Substitutions in a minibinder against a DUF6673 domain-containing protein

The target is a DUF6673 domain-containing protein from Eubacteriales.

Target sequence: MIRILGEEFELDTMDLDVSENIEKEMNRVPERLNNINGNVTRSQAIRETVNIVSDCFNGILGEGASKKIFKDKVNLKLAMKAFEELAIGIREEDAEVEKELDESIKKYSPNRVTRRNSNHQNKKNYNNKHNKK

Starting binder sequence: SNLERIADTLMGQAVDTLDEIADLEEQIEEVKEAGSGEGAQKIIAELREKASGKEKLYLYLLFKIFETFISIQ

Here is the predicted structure of the unmutated complex.
Amino acid sequence: MIRILGEEFELDTMDLDVSENIEKEMNRVPERLNNINGNVTRSQAIRETVNIVSDCFNGILGEGASKKIFKDKVNLKLAMKAFEELAIGIREEDAEVEKELDESIKKYSPNRVTRRNSNHQNKKNYNNKHNKK
Amino acid sequence: SNLERIADTLMGQAVDTLDEIADLEEQIEEVKEAGSGEGAQKIIAELREKASGKEKLYLYLLFKIFETFISIQ
């Protein structure tokens, strides 16, 4: 689950086709920005940037995604923030999968060395070193 | 976190650059309203050159911002 300006989207970051499409669409953003014809006015710059970012969201999250995220607003700061949240959200989804995998590996490691303090039986308080459990 | 701070700084610079472009566009319109002639046209050309430089800087800053975001993922 990835949240972008308060809107939630499902994105399977571990699917190869999805992952390749994410890389393609996100990398197109700086490429398209670099290809904007020169002599943009302030208003043209804002509109073209938001359009490029919106196309990226629709390509990754499906048609209508940019409308859910931006609604009727054409706003540069929202576009930059939304793209940042996408990048962070992908990283966080990947980290969550890695955490789940690491917990599964611990479950299947029966010969793990267990560290004990000889007096840790005192029940008093230190706790959360890193005992598996 | 360092990448996020870098992106925040670049975003501030991009917004400031847009405001500078708008200022230069306003100055051009003020000169046009004040007069016409060789002196006014020279001032407008100089302001236009400054605005063109700021437009290029803005696009460069955006390029760096979105590259930075891509590196976060």

All structures and binding effects described here are computed, and only experiments could confirm them.

1. The pair p.Phe69Tyr/p.Ile72Met is predicted to be harmful relative to the starting design. It adds a ring hydroxyl and a more flexible side chain near the end of binder helix 2. Neither design has a reliable placement on the target, so contacts cannot explain the difference.

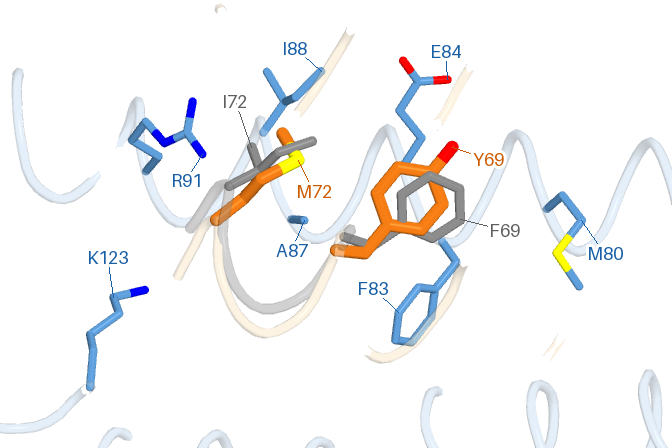
Close-up of p.Phe69Tyr/p.Ile72Met, with old side chains gray, new ones orange, and target residues including Met80, Phe83, Glu84 and Arg91 blue. Throughout, dashed lines are the polar contacts of just the one model drawn; the text counts only contacts that most of the models share.

2. With p.Phe69Tyr alone, predicted affinity is lower than at the start. The hydroxyl makes the ring more polar, but its surroundings remain uncertain.

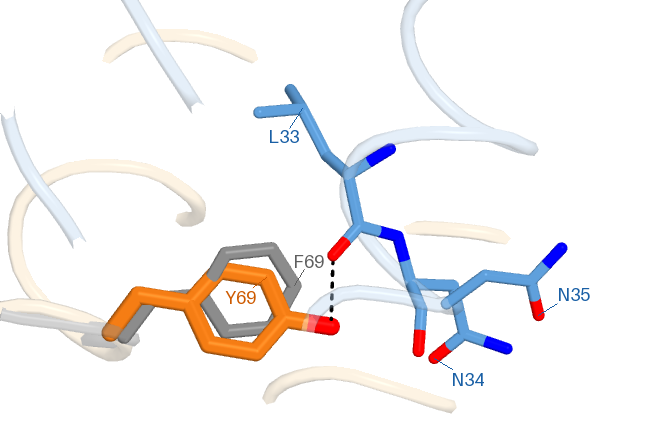
The p.Phe69Tyr site near target Leu33, Asn34 and Asn35, with the old binder overlaid on the new pose.

3. The variant p.Val15Asp/p.Phe69His is expected to reduce affinity. Each binder helix trades a hydrophobic side chain for a charged or polar one, and no dependable binding arrangement emerges.

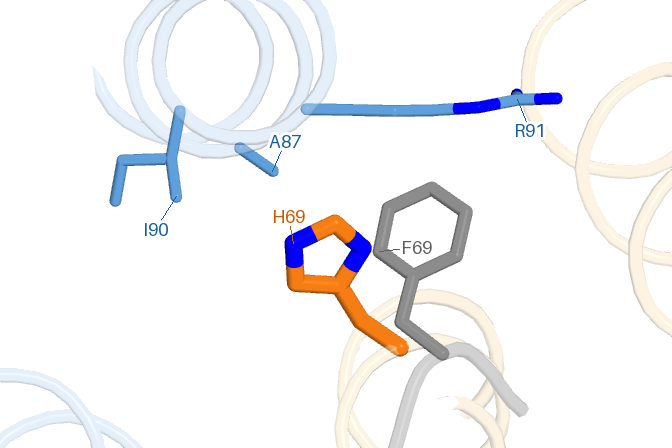
The p.Phe69His site near target Ala87, Ile90 and Arg91, with the old binder overlaid on the new pose.

4. For p.Leu18Val/p.Glu67Thr, predicted affinity is lower. Both new residues, one per helix, are beta-branched and generally less suited to helices. That may contribute, although the interface is too uncertain to interpret.

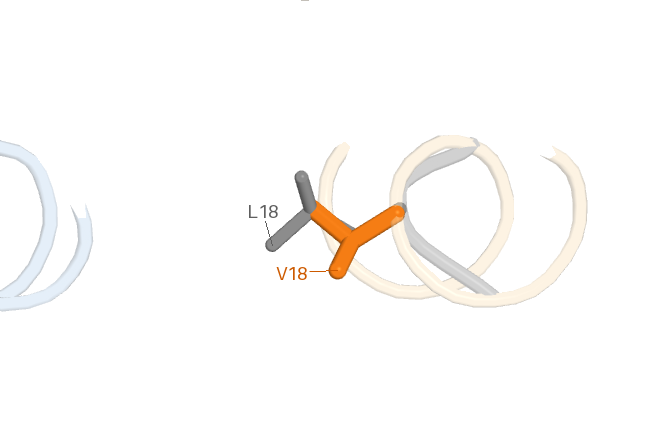
The p.Leu18Val site, with the old binder overlaid on the new pose and no target residue near enough to draw.

5. Combining p.Glu4Asp/p.Ile72Lys is predicted to be harmful. An acidic side chain shortens early in helix 1, and a positive charge appears late in helix 2. Neither can be assigned a target partner.

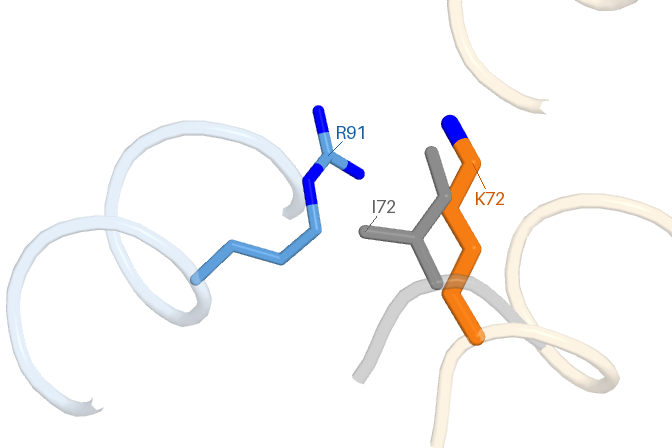
The p.Ile72Lys site near target Arg91, with the old binder overlaid on the new pose.

6. The substitution p.Phe66Met is expected to reduce affinity. A flexible chain replaces a rigid ring in helix 2. Docking stays unresolved, but the result suggests that hydrophobicity alone does not replace this phenylalanine.

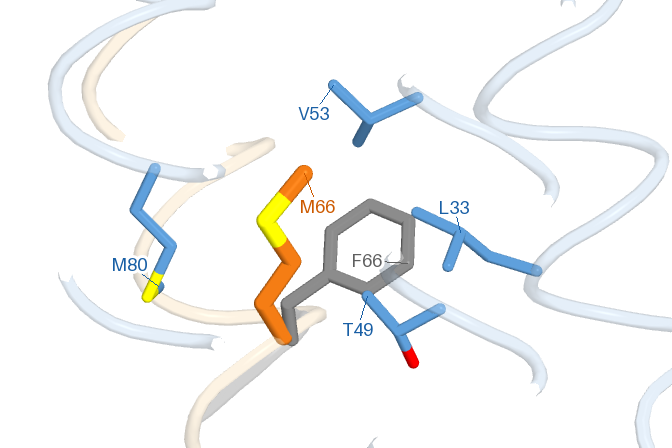
The p.Phe66Met site near target Leu33, Thr49, Val53 and Met80, with the old binder overlaid on the new pose.

7. With p.Phe66Asn/p.Ile72Tyr, predicted affinity is lower. Helix 2 exchanges a ring for a small polar amide and gains another ring near its end. The modelled orientation is too doubtful to show which matters.

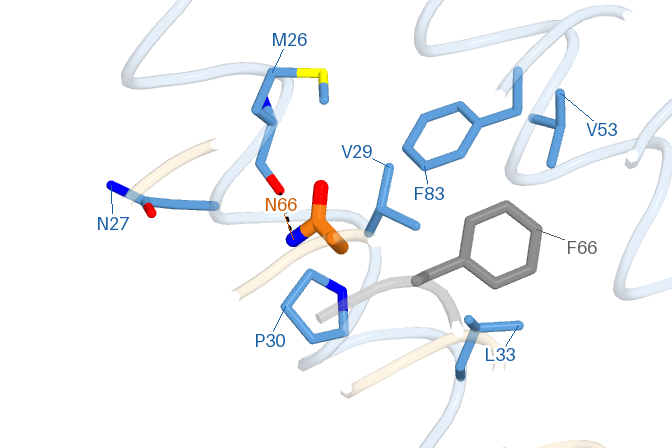
The p.Phe66Asn site among target residues including Val29, Pro30, Leu33 and Phe83.

8. The variant p.Leu18Glu/p.Tyr58Pro is predicted to be harmful. Glutamate adds charge to helix 1, and proline may distort helix 2, though there are no trustworthy contacts to consult. The starting design remains the best design so far.

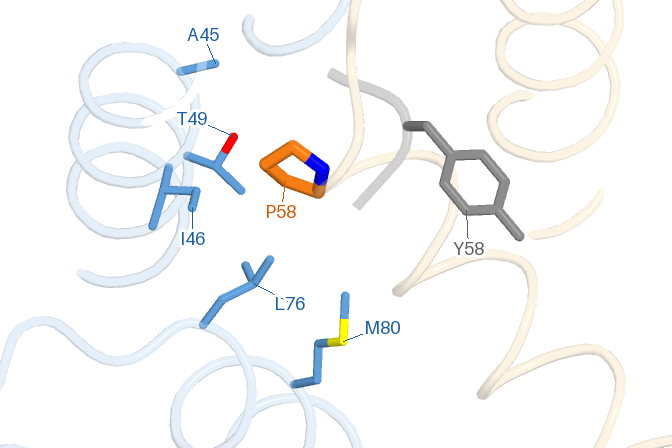
The p.Tyr58Pro site near target Ala45, Thr49 and Leu76, with the old binder overlaid on the new pose.

9. The pair p.Val15Phe/p.Ile72Met is expected to enhance affinity greatly. The binder now takes a well-defined position. Phe15 in helix 1 rests against target Leu76, Lys77 and Met80, while Met72 in helix 2 meets target Glu84 and Ile88 and hydrogen-bonds through its backbone to target Arg91. The ring plausibly covers nonpolar surface beyond valine's reach, but neither substitution is tested alone. Both are carried forward.

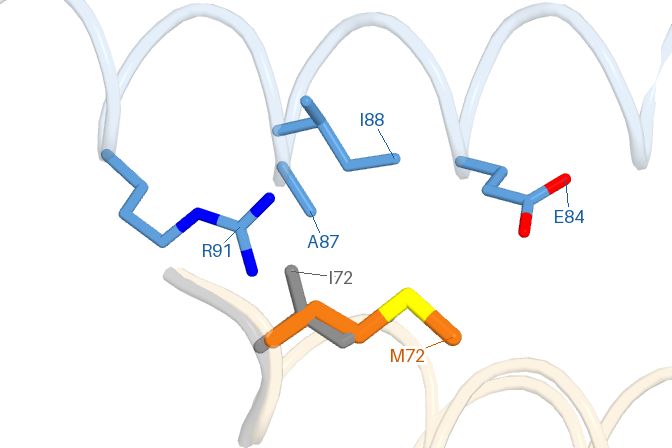
The p.Ile72Met site with target Glu84, Ala87, Ile88 and Arg91.

10. After p.Phe69Trp, predicted affinity is much lower. Binder Phe69 lies against target Met80, Phe83 and Glu84; with tryptophan, the binder's placement becomes uncertain again. The larger ring may be hard to accommodate in this version of the interface, and Phe69 stays.

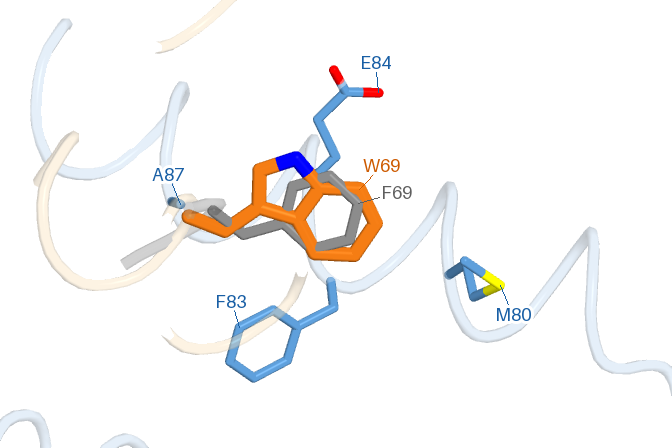
The p.Phe69Trp site with target Met80, Phe83, Glu84 and Ala87.

11. The variant p.Phe63Ala/p.Gln73Ile is predicted to be helpful. In helix 2, Ala63 keeps the ring's contact with target Pro30 but gives up target Asn34. At the binder's tail, Gln73 touches only target Ile90, whereas Ile73 also reaches Met26 and Ala87, a nonpolar patch that should suit it. Binder Ile70 gains contact with target Asn27, and binder Met72 leaves target Glu84 and Ile88. The two contributions cannot be separated, and both substitutions are kept.

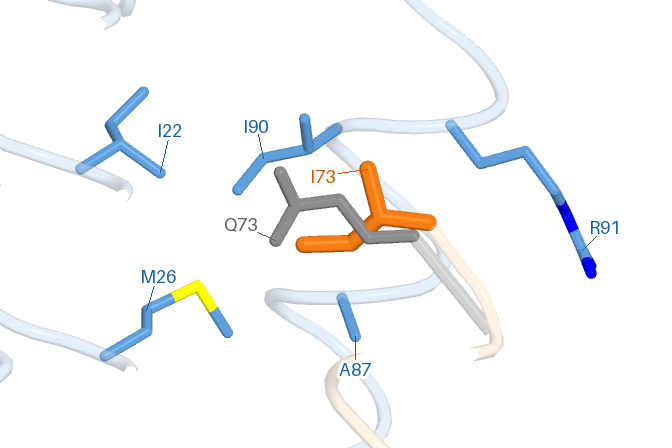
The p.Gln73Ile site among target residues including Met26, Ala87 and Ile90.

12. With p.Glu55Val, predicted affinity is much higher. Glu55 in helix 2 contacts target loop residues Asn39 and Val40 and hydrogen-bonds to the Val40 backbone; valine instead sits against target Gly38. That glycine also gains packing from binder Lys56 and a hydrogen bond between its backbone and binder Ser52. Target Arg42 gains a hydrogen bond to the backbone of binder Leu18, but loses its salt bridge with binder Asp19 and its contact with binder Ala22. Binder Leu62 also leaves target Leu33. A small, uncharged side chain may let the loop settle more favorably against the helix, outweighing these losses. This becomes the best design so far.

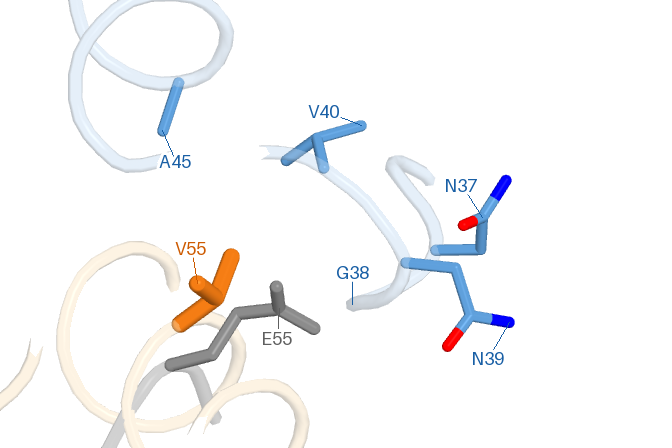
The p.Glu55Val site with target Asn37, Gly38, Asn39, Val40 and Ala45.

13. The pair p.Leu59Pro/p.Phe69Glu is predicted to be very harmful. Pro59 keeps leucine's contact with target Leu33, loses target Ile36 and may disrupt helix 2. Glu69 loses target Met80 and places a negative charge near target Glu84. Binder Phe15 also leaves Met80, and the hydrogen bonds gained in variant 12 disappear. Helix strain, charge repulsion or both could be responsible.

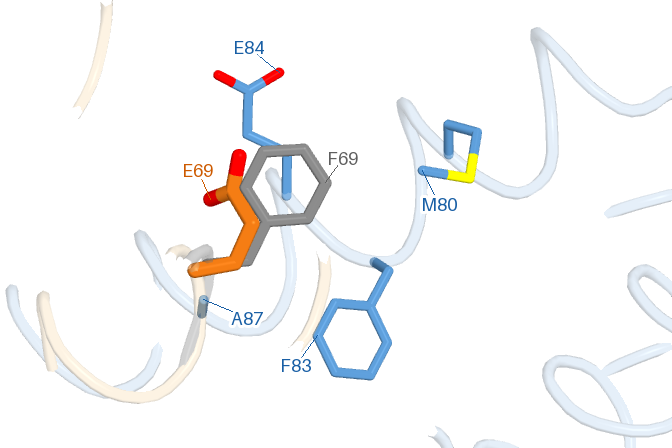
The p.Phe69Glu site with target Met80, Phe83, Glu84 and Ala87.

14. The substitution p.Glu25Ala is expected to reduce affinity. Glu25 in helix 1 touches target Thr41 and hydrogen-bonds to the backbone of target Arg42, whereas alanine makes no lasting contact. Binder Leu18 also loses its hydrogen bond to Arg42 and its packing with target Ile46, and binder Leu62 leaves target Met80. The glutamate appears to anchor the start of this target helix and is retained.

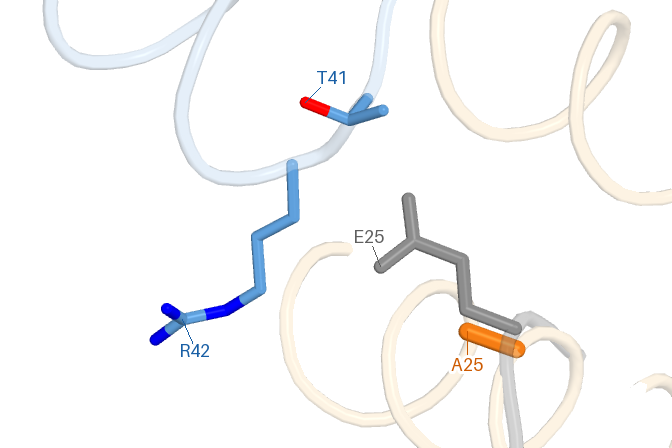
The p.Glu25Ala site with target Thr41 and Arg42.

15. For p.Leu62Ala/p.Phe69Trp, predicted affinity is about the same. Leu62 in helix 2 contacts target Thr49 and Met80, while alanine only grazes target Leu33 and Met80. Trp69 keeps phenylalanine's target partners, Met80, Phe83 and Glu84, in contrast to variant 10. Ala62 may give the binder room to adjust, but the substitutions adopted in between could also explain the tolerance. The pair is not kept.

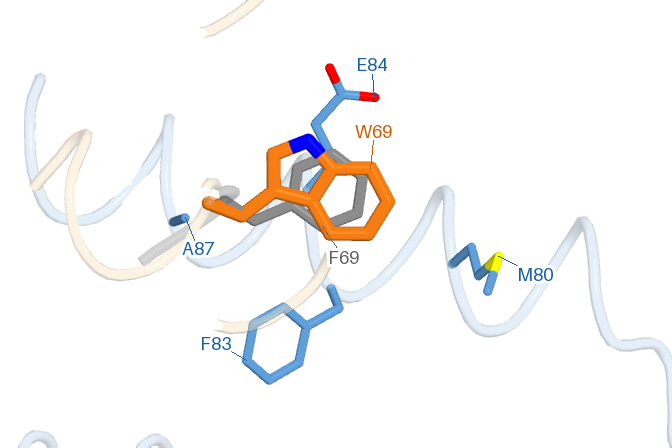
Close-up of p.Phe69Trp beside target Met80, Phe83, Glu84 and Ala87.

16. The variant p.Ala63Ser/p.Glu67Asp is predicted to be harmless, with no clear gain. Both helix 2 positions still touch target Pro30, and serine adds a hydrogen bond to target Asn34. Lost packing may offset that bond: binder Phe15 leaves target Met80, and binder Leu62 and Phe66 leave target Thr49. Neither substitution is adopted.

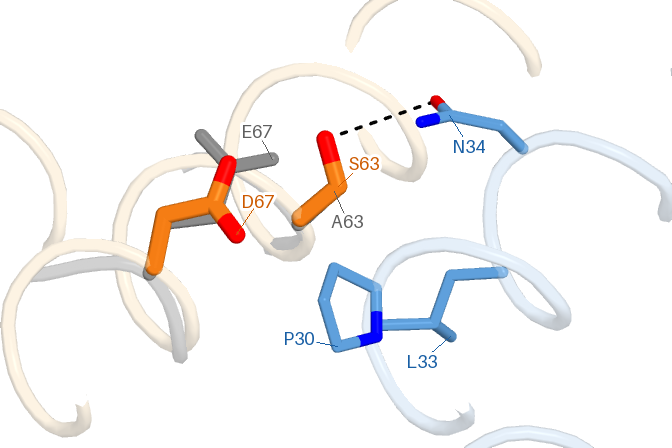
The p.Ala63Ser/p.Glu67Asp sites with target Pro30, Leu33 and Asn34.

17. Introducing p.Leu59Phe leaves predicted affinity essentially unchanged. The ring in helix 2 retains target Leu33 and Ile36 and extends to target Val40 and Ala45. Binder Leu18, however, loses its packing and hydrogen bond with target Arg42, which may cancel any local gain. Leu59 stays.

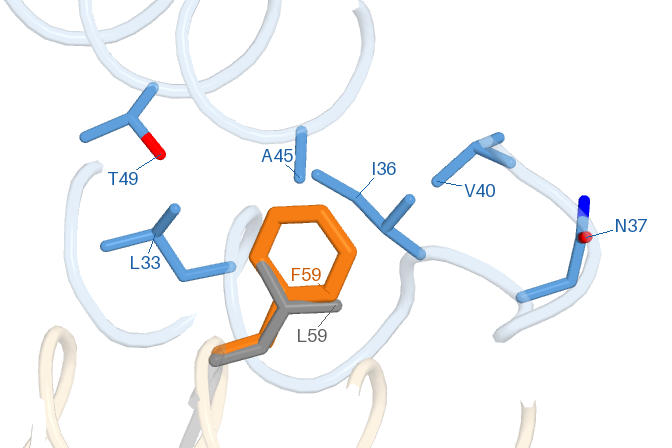
The p.Leu59Phe site among target residues including Leu33, Ile36, Val40 and Ala45.

18. The pair p.Ser52Ala/p.Tyr58Phe is predicted to be neutral. Removing these hydroxyls from helix 2 eliminates the hydrogen bonds from Ser52 to target Gly38 and Asn39, and from Tyr58 to target Thr49. Ala52 still meets Gly38, and Phe58 still covers target Ala45 and Leu76. The bonds may add little over bonding to water, or new packing, such as binder Leu62 on target Leu76, may compensate. The pair is not carried forward.

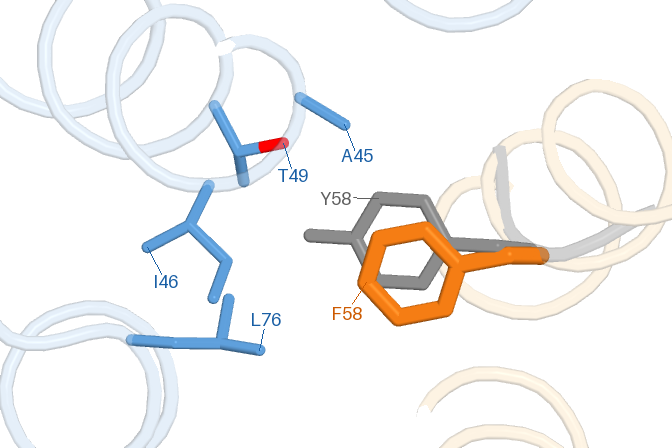
The p.Tyr58Phe site with target Ala45, Ile46, Thr49 and Leu76.

The best design overall is variant 12, which carries p.Val15Phe/p.Glu55Val/p.Phe63Ala/p.Ile72Met/p.Gln73Ile. Its interface is modelled with confidence, and its predicted affinity is much higher than that of the starting design.

Final binder sequence: SNLERIADTLMGQAFDTLDEIADLEEQIEEVKEAGSGEGAQKIIAELREKASGKVKLYLYLLAKIFETFISMI

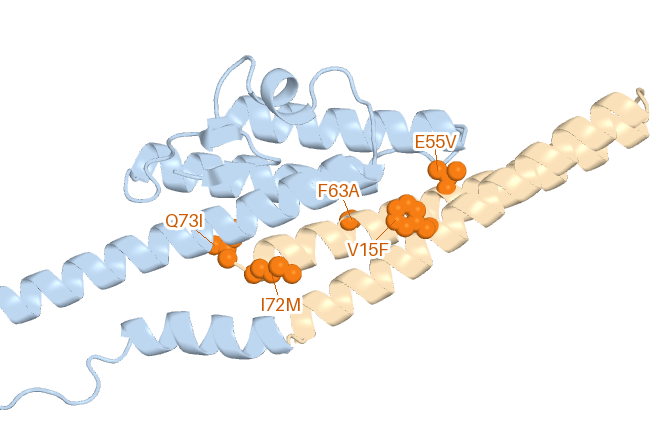
The whole final complex, with the target pale blue, the binder pale orange and side chains that differ from the start as orange spheres.

The predictions favor a two-helix binder that presents a broad hydrophobic face to this target. Binder Met11, Phe15, Leu62, Ile65, Phe66 and Phe69 surround target Met80, with Phe66 also reaching target Val29, Leu33, Thr49, Val53 and Phe83. Binder Ile70 and Ile73 extend the face to target Met26. Phenylalanine is the preferred choice at 66 and 69, while Phe15 with Met72, and Ala63 with Ile73, are supported only as pairs.

Around the target loop, the predictions favor a small nonpolar residue such as valine at binder position 55, and a glutamate at 25 that can reach the backbone of target Arg42. They tolerate a larger hydrophobic residue at binder position 59, a small polar one at 63 and the loss of hydroxyls at 52 and 58, without a clear benefit. They argue against glutamate at 55, alanine at 25 and, on the evidence of paired substitutions, proline within helix 2 or a negative charge at 69 beside target Glu84. Tryptophan at 69 is a risk that depends on the rest of the binder.